# An antibody Fv against an ArsR-type helix-turn-helix protein

A histidine flanked by tyrosines marks this binding site, on a strand beside a surface of helices and loops. The target was an HTH arsR-type domain-containing protein from Bacillota, and the binder was an antibody Fv. Every structure and every change in binding described here was predicted, not measured.

Target sequence: MNDHKSFQTCVKIYKALGEPTRLRIVQLLGRHGELSCMELLERLQLSAGSTVSHHLRLLLDCDLLALRKEGTYHYYSLQEQMLRQYAPAIAPDHGETEPTGG

Starting design: VH: QVQLVQSGAEVKKPGASVKVSCKAFGYISTKDSIHWVRQAPGQGLEWVGWIDPDSGETNYAQKFQGRVTMTRDTSISTAYMELSRLRSDDTAVYYCARLQMFGPVLDIWGQGTMVTVSS VL: DIQMTQSPSSVSASVGDRVTIACRASESISIALNWYQQRPGKAPQLLIYAARYLHSGVPSRFSGSGSGTDFTLTINSLQPEDFATYYCQQNDRSPITFGGGTKLEIK

Backbone model:
Amino acid sequence: MNDHKSFQTCVKIYKALGEPTRLRIVQLLGRHGELSCMELLERLQLSAGSTVSHHLRLLLDCDLLALRKEGTYHYYSLQEQMLRQYAPAIAPDHGETEPTGG
Amino acid sequence: QVQLVQSGAEVKKPGASVKVSCKAFGYISTKDSIHWVRQAPGQGLEWVGWIDPDSGETNYAQKFQGRVTMTRDTSISTAYMELSRLRSDDTAVYYCARLQMFGPVLDIWGQGTMVTVSS
Amino acid sequence: DIQMTQSPSSVSASVGDRVTIACRASESISIALNWYQQRPGKAPQLLIYAARYLHSGVPSRFSGSGSGTDFTLTINSLQPEDFATYYCQQNDRSPITFGGGTKLEIK
Repeated sequence: MNDHKSFQTCVKIYKALGEPTRLRIVQLLGRHGELSCMELLERLQLSAGSTVSHHLRLLLDCDLLALRKEGTYHYYSLQEQMLRQYAPAIAPDHGETEPTGG
Repeated sequence: QVQLVQSGAEVKKPGASVKVSCKAFGYISTKDSIHWVRQAPGQGLEWVGWIDPDSGETNYAQKFQGRVTMTRDTSISTAYMELSRLRSDDTAVYYCARLQMFGPVLDIWGQGTMVTVSS
Repeated sequence: DIQMTQSPSSVSASVGDRVTIACRASESISIALNWYQQRPGKAPQLLIYAARYLHSGVPSRFSGSGSGTDFTLTINSLQPEDFATYYCQQNDRSPITFGGGTKLEIK
């Protein structure tokens, strides 16, 4: 952290990542690149009471995700530069491969 | 509180036009589209179209192509739907509704505007 | 366009009953199915999105299931405020389309 603004941004990002569903969203997007909300919901297998829109809004608000609109449909991707700068341990790895089982 | 408040009821003659407004209060997202859905008396819901308030992009149901125009005024957080060449079968309550940011899920609805077309 | 067929068109039930409403899409829509409740004289309100996810503030007595073409809305232990008309709506592709509605009436 080189200034107070960078420190505050880091706090915001780690707060956003400090929740299991949001961390899984980041991991899925790192693996698959770009996913729609429907594709995220299919992969996350969340409980019926989950509030996915809240999680996506928090990740968008701290600039960890980018949003691309196509008509009324929304597609999400990582802003990988933000992850590499503020949360490198979670950023996609060059050698990372999709898990092949337990 | 996020609200959509619509203009009041209208009575029109066949062949006229109507313009319904939908004003957003407590709402700050530039990413949410506004959809228009109508409901004839005793009938179900029918999608008319949408407008993206940010870009001004629109998409209309084929049934309404050439008769509907959707516009917005971002300075007052208001969307509009204008329907021309009215017929008696256009009599309906017209709703505006917000698309939630992650897909066309209509989570906030206006109170509805009754448009009556009679001779 | 994708046609959405609801059944039954109306149902009479008592407080405390379990009610199931069906919705069928003319083509597969994966999980892109929403449910709305409309009380008389009111705008529709979102209940369930993506087939099974409860909208914020919706009681847990409501549940949704299904994927592909066949979907259900279930209301466990019906309450007085649940007497309304229920609509399904697909959002897999444009134009978005609604089912014809199911009117739930007090017996």

Binder residues are labelled HC (heavy chain) or LC (light chain) and numbered sequentially along each chain; residues without these labels are the target's. At the start, HC loops and LC CDR-L3 met the stretch from Lys69 to Tyr76, while CDR-L1 and CDR-L2 covered Met38 to Ala48. Each round tested one substitution against the running best.

## The helical face and its adjoining loop

Round 1 changed LC Ala32 to Met in CDR-L1, where the alanine had rested against target Met38. The predicted call was that binding went sharply down, so the starting design remained the running best. The variant could not be placed reliably on the target. A long side chain may have been too much for a space that suited a methyl group.

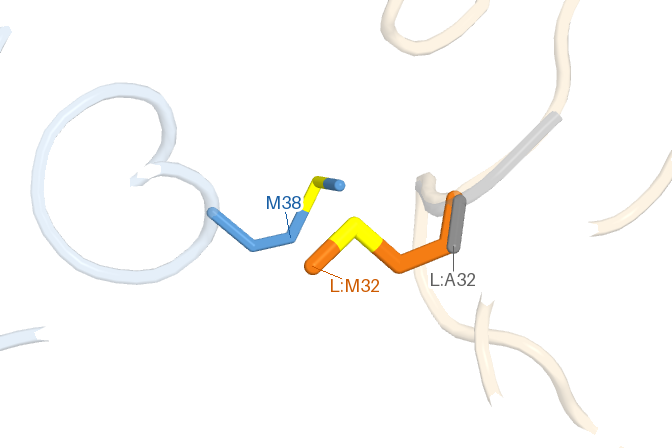
LC Ala32 to Met, overlaid on the earlier design's pose beside target Met38, with the old side chain gray, the new one orange and target residues blue. Dashes in these pictures mark polar contacts in a single prediction; the description keeps to bonds found in a majority of the models.

Round 2 changed HC Phe102 to Trp in CDR-H3. The phenyl ring had lain against target Ser53, Leu56 and Tyr76. Introduced into the binder, tryptophan compromised the predicted affinity and was dropped. The modelled complex was too uncertain to interpret, although the larger indole ring may have been difficult to fit between helix and strand.

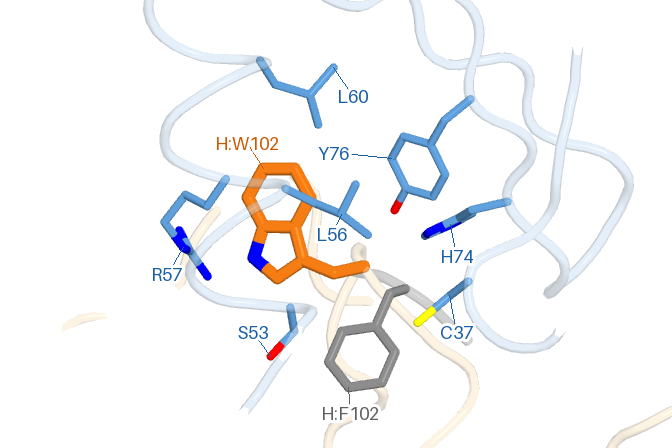
HC Phe102 to Trp, with target Ser53, Leu56, Arg57, Leu60 and Tyr76.

Round 3 changed the neighbouring HC Gly103 to Ile. The glycine had made no consistent contact with the target. With isoleucine, the binder was expected to bind much more tightly, and this became the running best.

The new side chain met target Cys37, Val52 and Ser53, probably filling vacant space with nonpolar surface. Its neighbours adjusted too. HC Pro104 gained contact with Cys37 and His74, while HC Phe102 lost its packing against Leu56 and Tyr76 but took over a backbone hydrogen bond to Tyr76 from HC Met101.

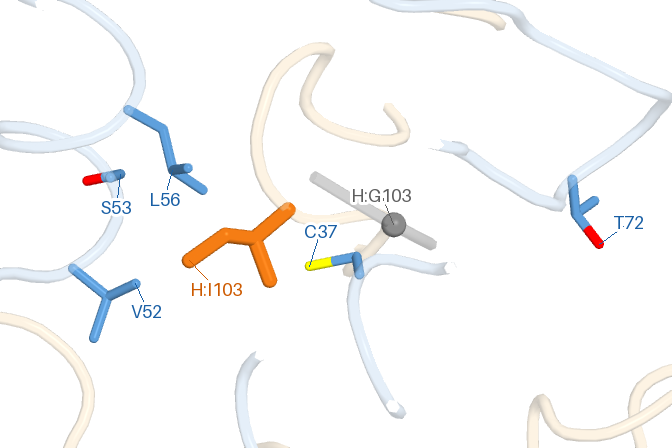
HC Gly103 to Ile, with target Cys37, Val52 and Ser53.

Round 4 changed LC Tyr53 to Lys in CDR-L2. The tyrosine had touched target Leu41, Leu46, Ala48 and Val52 and hydrogen-bonded to the backbones of those leucines. Predicted binding went far down, and tyrosine stayed. No dependable binding geometry emerged, but a flexible, charged side chain was plausibly a poor partner for this largely nonpolar patch.

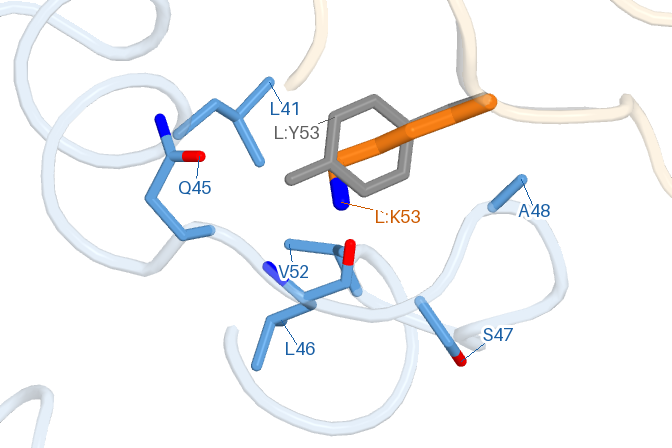
LC Tyr53 to Lys, overlaid on the earlier design's pose, with target Leu41, Leu46, Ala48 and Val52.

Round 5 changed LC Ile31 to Asn in CDR-L1, replacing a side chain that leaned on target Leu41 and Glu42. The computed affinity was badly compromised, and the substitution was discarded. Asparagine hydrogen-bonded to Glu42 and the Met38 backbone, but the Leu41 contact disappeared, as did the bond from LC Ser30 to Glu42. Polar groups must give up water to pair at an interface, so the new bonds probably could not repay the lost packing.

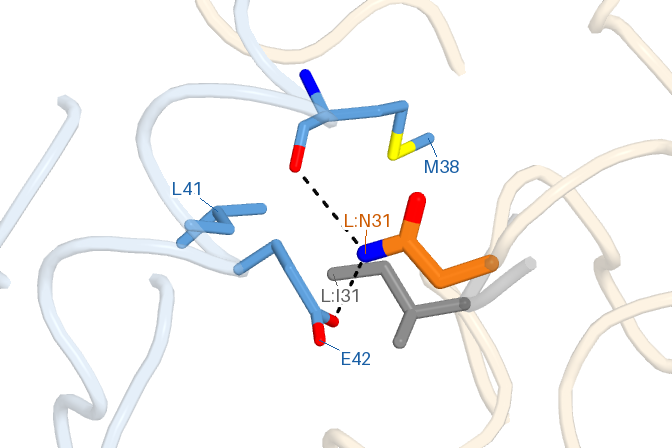
LC Ile31 to Asn, with target Met38, Leu41 and Glu42.

## The His74 strand and the Leu46 loop

Round 6 changed HC Pro104 to Asp in CDR-H3, where proline had contacted target Cys37 and His74. With aspartate, the binder was expected to bind more tightly, and the substitution joined HC Ile103 in the running best.

Aspartate lay against Tyr73 and His74 and hydrogen-bonded to both the backbone and side chain of His74. HC Ser33 and HC His35 also gained hydrogen bonds to Thr72, although HC Ile103 lost touch with Val52 and LC Ala32 with Met38. The carboxylate probably supported a polar network that proline's hydrocarbon ring could not.

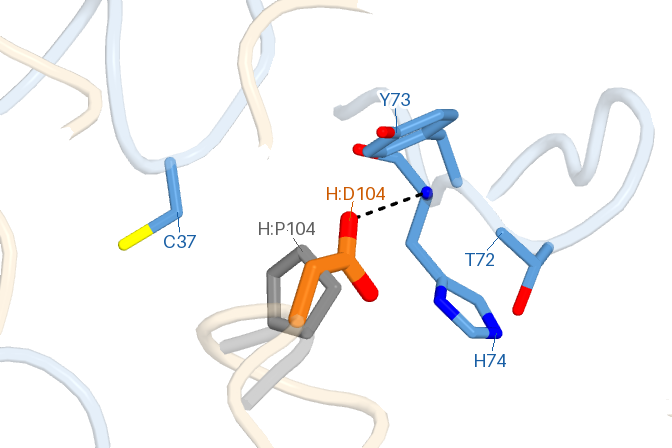
HC Pro104 to Asp, with target Cys37, Thr72, Tyr73 and His74.

Round 7 changed LC Arg52 to Leu in CDR-L2. The arginine had hydrogen-bonded to the backbone of target Leu46. The prediction left binding essentially flat, and arginine was retained. Leucine touched Ala48 instead, and elsewhere a backbone hydrogen bond from HC Met101 to Tyr76 was lost. The new nonpolar contact may have roughly balanced the losses.

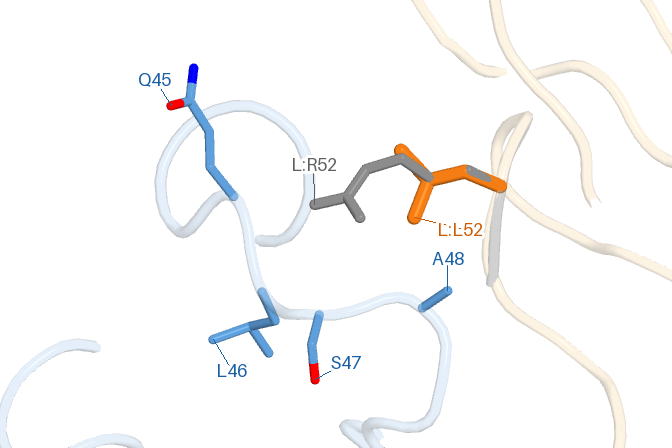
LC Arg52 to Leu, with target Gln45, Leu46, Ser47 and Ala48.

Round 8 changed LC Tyr53 to Glu. By then the ring covered target Leu41, Leu46, Ser47 and Ala48, with a hydrogen bond to the Leu46 backbone. Once introduced, glutamate severely compromised the modelled affinity and was not kept. It only grazed Leu46, and LC Arg52 lost its own bond to that residue's backbone. Since both charges had now fared poorly here, the likely problem was the loss of nonpolar cover.

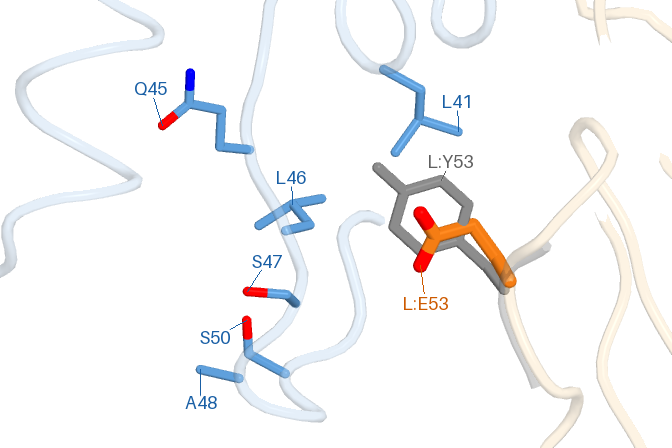
LC Tyr53 to Glu, with target Leu41, Leu46, Ser47 and Ala48.

Round 9 changed HC Met101 to Gln in CDR-H3. Methionine had pressed against target His74 and made backbone hydrogen bonds to His74 and Tyr76. With glutamine, the binder was expected to bind about as tightly, and the running best was unchanged. Glutamine preserved the packing and bond at His74, though not the bond to Tyr76. A contact that relies partly on backbone can plausibly tolerate another side chain of similar length.

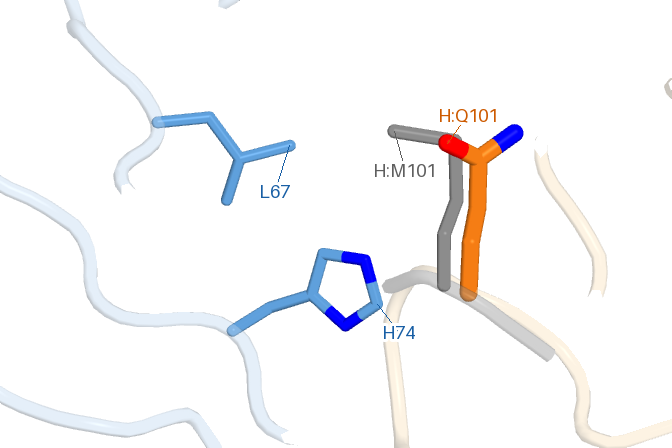
HC Met101 to Gln, with target Leu67 and His74.

## The surface around Leu41 and Ser53

Round 10 changed HC Ile103 to Met, where isoleucine had been sitting against target Cys37 and Ser53. The computed call was that binding went down, so isoleucine stayed. Methionine kept those partners and added Val52, while HC Ser33 lost its hydrogen bond to Thr72. A branched side chain has less freedom to lose on binding than a flexible one, which may explain why the extra reach did not help.

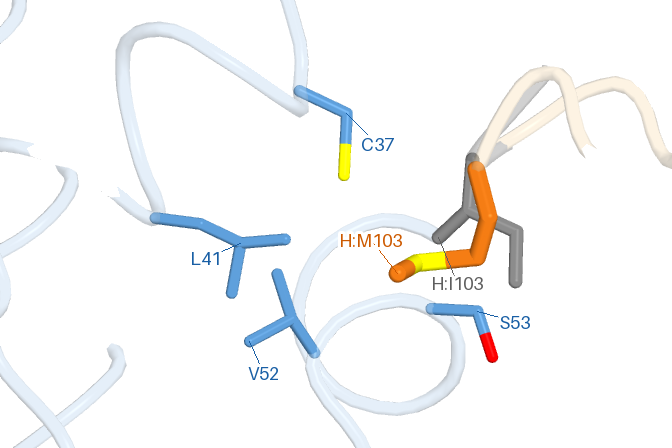
HC Ile103 to Met, with target Cys37, Leu41, Val52 and Ser53.

Round 11 changed LC Tyr53 to Leu, removing the ring that spanned target Leu41 and the Leu46 to Ala48 loop. Predicted affinity was approximately conserved, and the running best kept tyrosine. Leucine held on to Leu41 and Ala48 without hydrogen-bonding to Leu46. Set beside lysine and glutamate, this suggested that the position needed hydrophobic bulk more than an aromatic ring or a hydroxyl group.

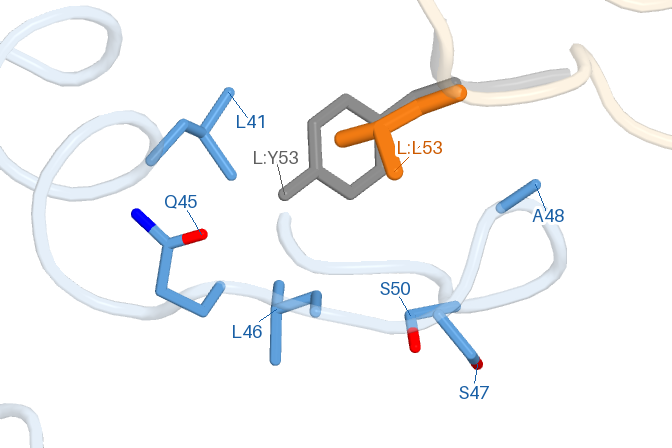
LC Tyr53 to Leu, with target Leu41, Leu46 and Ala48.

Round 12 changed HC Gln100 to Tyr in CDR-H3. In the running best, glutamine merely brushed target Ser53. With tyrosine, the binder was expected to bind more tightly, and the substitution was carried forward. The ring made only glancing contact with Ser53 and Arg57, and HC Met101 lost its backbone bond to Tyr76. These contacts did not explain the gain.

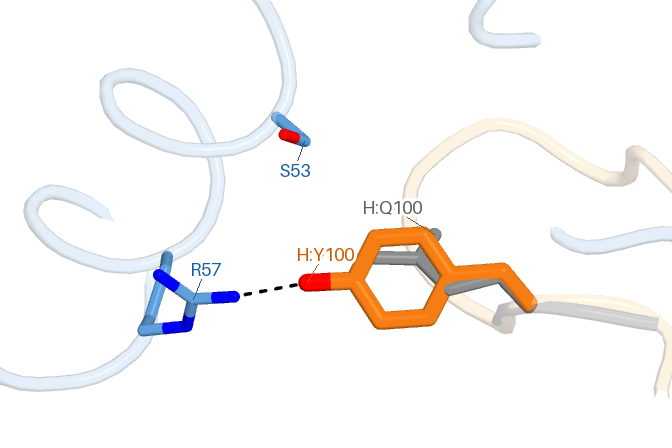
HC Gln100 to Tyr, with target Ser53 and Arg57.

## Around Met38, Lys69 and the CDR-H3 loop

Round 13 changed HC Val105 to Leu in CDR-H3, where valine had been just within reach of target Met38. Binding was predicted to go down, and valine was retained. Leucine engaged Met38 no more closely. HC Tyr100 settled against Ser53, but Ala48 lost its contact with LC Tyr53 and its backbone pairing with LC Leu54. The extra bulk may have shifted how the light chain sat on the target.

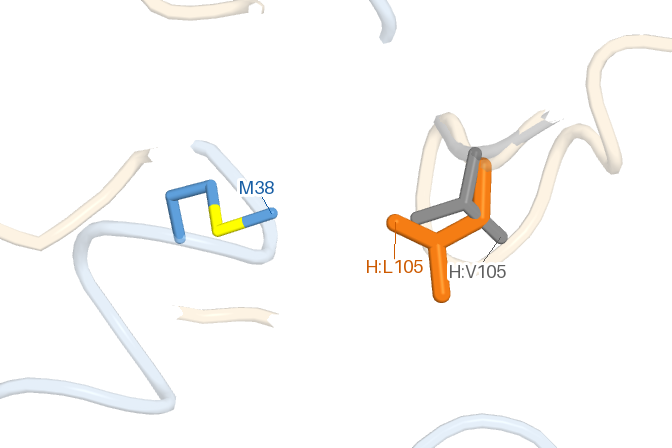
HC Val105 to Leu, with target Met38.

Round 14 changed HC Asp54 to Gln in CDR-H2. The aspartate had made only marginal contact with target Lys69. The substitution left computed affinity about the same and was not adopted. Glutamine found no regular partner on the target. The lost charge probably mattered little because the salt bridge to Lys69 came from HC Asp52.

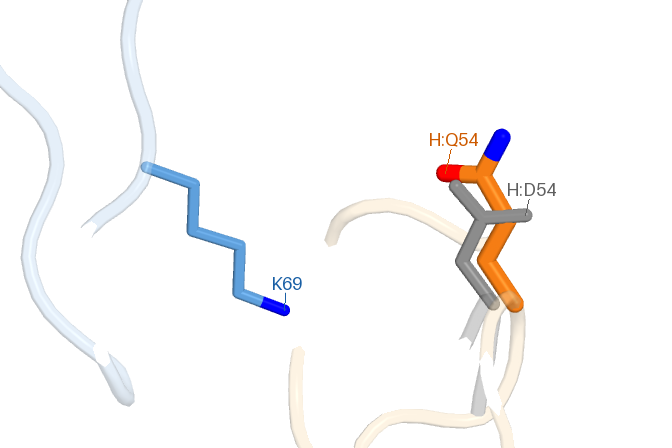
HC Asp54 to Gln, with target Lys69.

Round 15 changed HC Tyr100 to Lys, replacing the ring that skimmed target Ser53 and Arg57. With lysine, the binder was expected to bind far less tightly, so tyrosine stayed. Lysine had no lasting target contact. Despite some gains elsewhere, hydrogen bonds disappeared from HC Ser33 and HC His35 to Thr72, and from the HC Lys31 backbone to His74. Unlike neutral glutamine or tyrosine, lysine may have been repelled by Arg57, unsettling the heavy chain's fit.

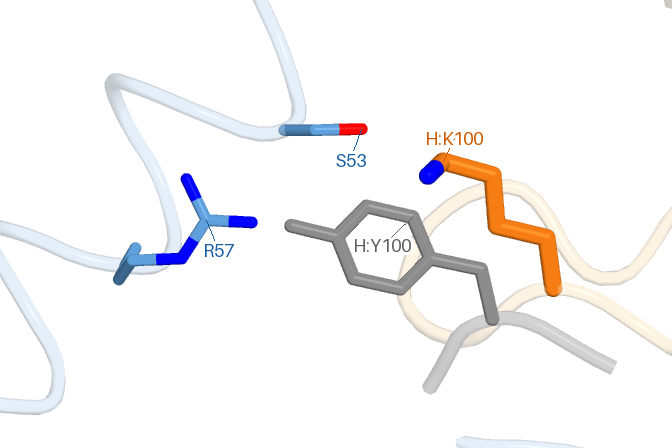
HC Tyr100 to Lys, with target Ser53 and Arg57.

Round 16 changed HC Asp104 to Ser. Aspartate had nestled against target Tyr73 and His74, hydrogen-bonding to the latter. The prediction put binding down, and aspartate was kept. Serine touched Thr72 and His74 only lightly. CDR-L3 gained backbone bonds to Tyr73, but the heavy chain lost bonds to Thr72 and His74. Polarity alone seemed insufficient, and the network probably depended on the carboxylate's reach or charge.

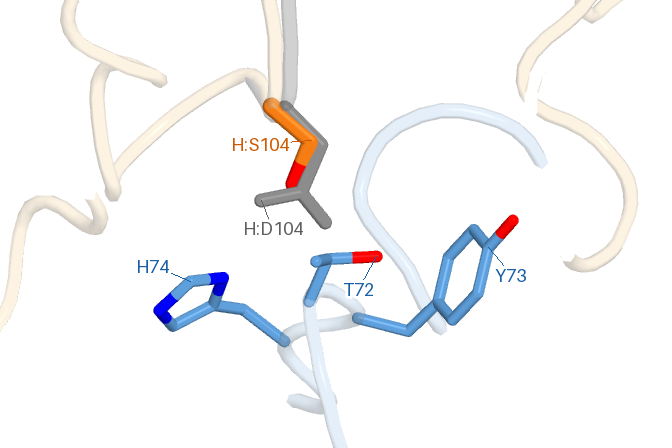
HC Asp104 to Ser, with target Thr72, Tyr73 and His74.

Round 17 changed LC Ile31 to Lys, where isoleucine still lay across target Leu41 and Glu42. Placed in the binder, lysine greatly compromised the predicted affinity and was set aside. It contacted Glu42 without forming a salt bridge and no longer touched Leu41. As with asparagine, the likely cost was the loss of hydrophobic packing, which a nearby opposite charge did not offset.

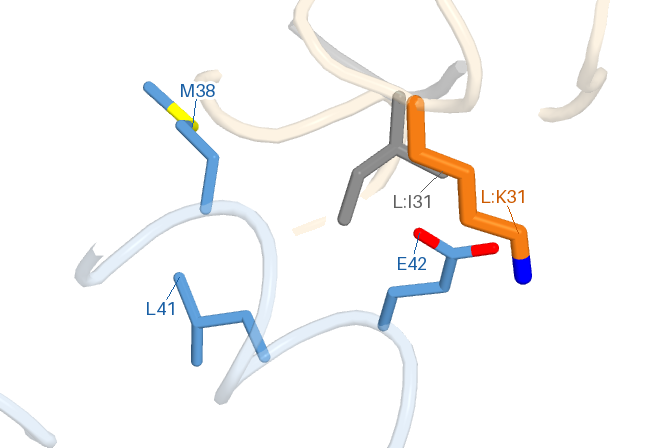
LC Ile31 to Lys, with target Met38, Leu41 and Glu42.

## The whole interface

The best design overall came from round 12 and combined HC Gly103 to Ile, HC Pro104 to Asp and HC Gln100 to Tyr, all in CDR-H3. It was predicted to bind far more tightly than the start, and its interface was modelled with confidence.

Final design: VH: QVQLVQSGAEVKKPGASVKVSCKAFGYISTKDSIHWVRQAPGQGLEWVGWIDPDSGETNYAQKFQGRVTMTRDTSISTAYMELSRLRSDDTAVYYCARLYMFIDVLDIWGQGTMVTVSS VL: DIQMTQSPSSVSASVGDRVTIACRASESISIALNWYQQRPGKAPQLLIYAARYLHSGVPSRFSGSGSGTDFTLTINSLQPEDFATYYCQQNDRSPITFGGGTKLEIK

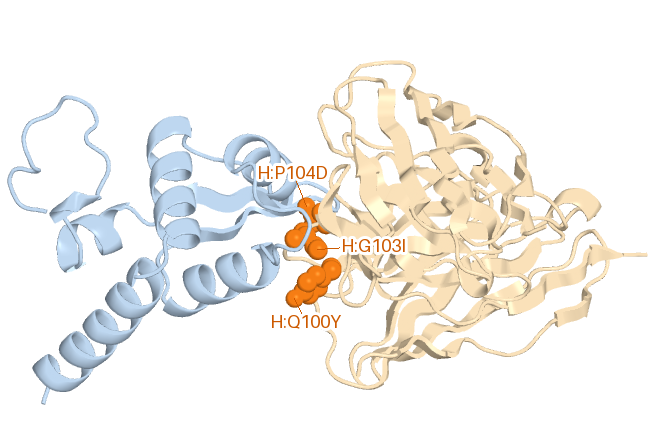
The final complex, with the target pale blue, the binder pale orange and the side chains that differ from the start as orange spheres.

In CDR-H3, the predictions favored a branched hydrophobic residue, HC Ile103, against target Cys37 and Ser53, and a carboxylate, HC Asp104, bonded to His74. They preferred phenylalanine to tryptophan at HC position 102, along the helix from Ser53 to Leu60, and tyrosine at HC position 100, for reasons that remained unclear. HC Trp50 against Gly71 and Thr72, and HC Asp52 paired with Lys69, appeared in both the starting and final designs but were never varied.

In the light chain, the predictions favored nonpolar cover over target Leu41, supplied by isoleucine at LC position 31 and tyrosine or leucine at LC position 53. LC position 52 and HC positions 54 and 101 each tolerated the alternative tried. The predictions argued against polar or charged replacements over Leu41, lysine near Arg57, and larger side chains in place of LC Ala32 or HC Val105 beside Met38.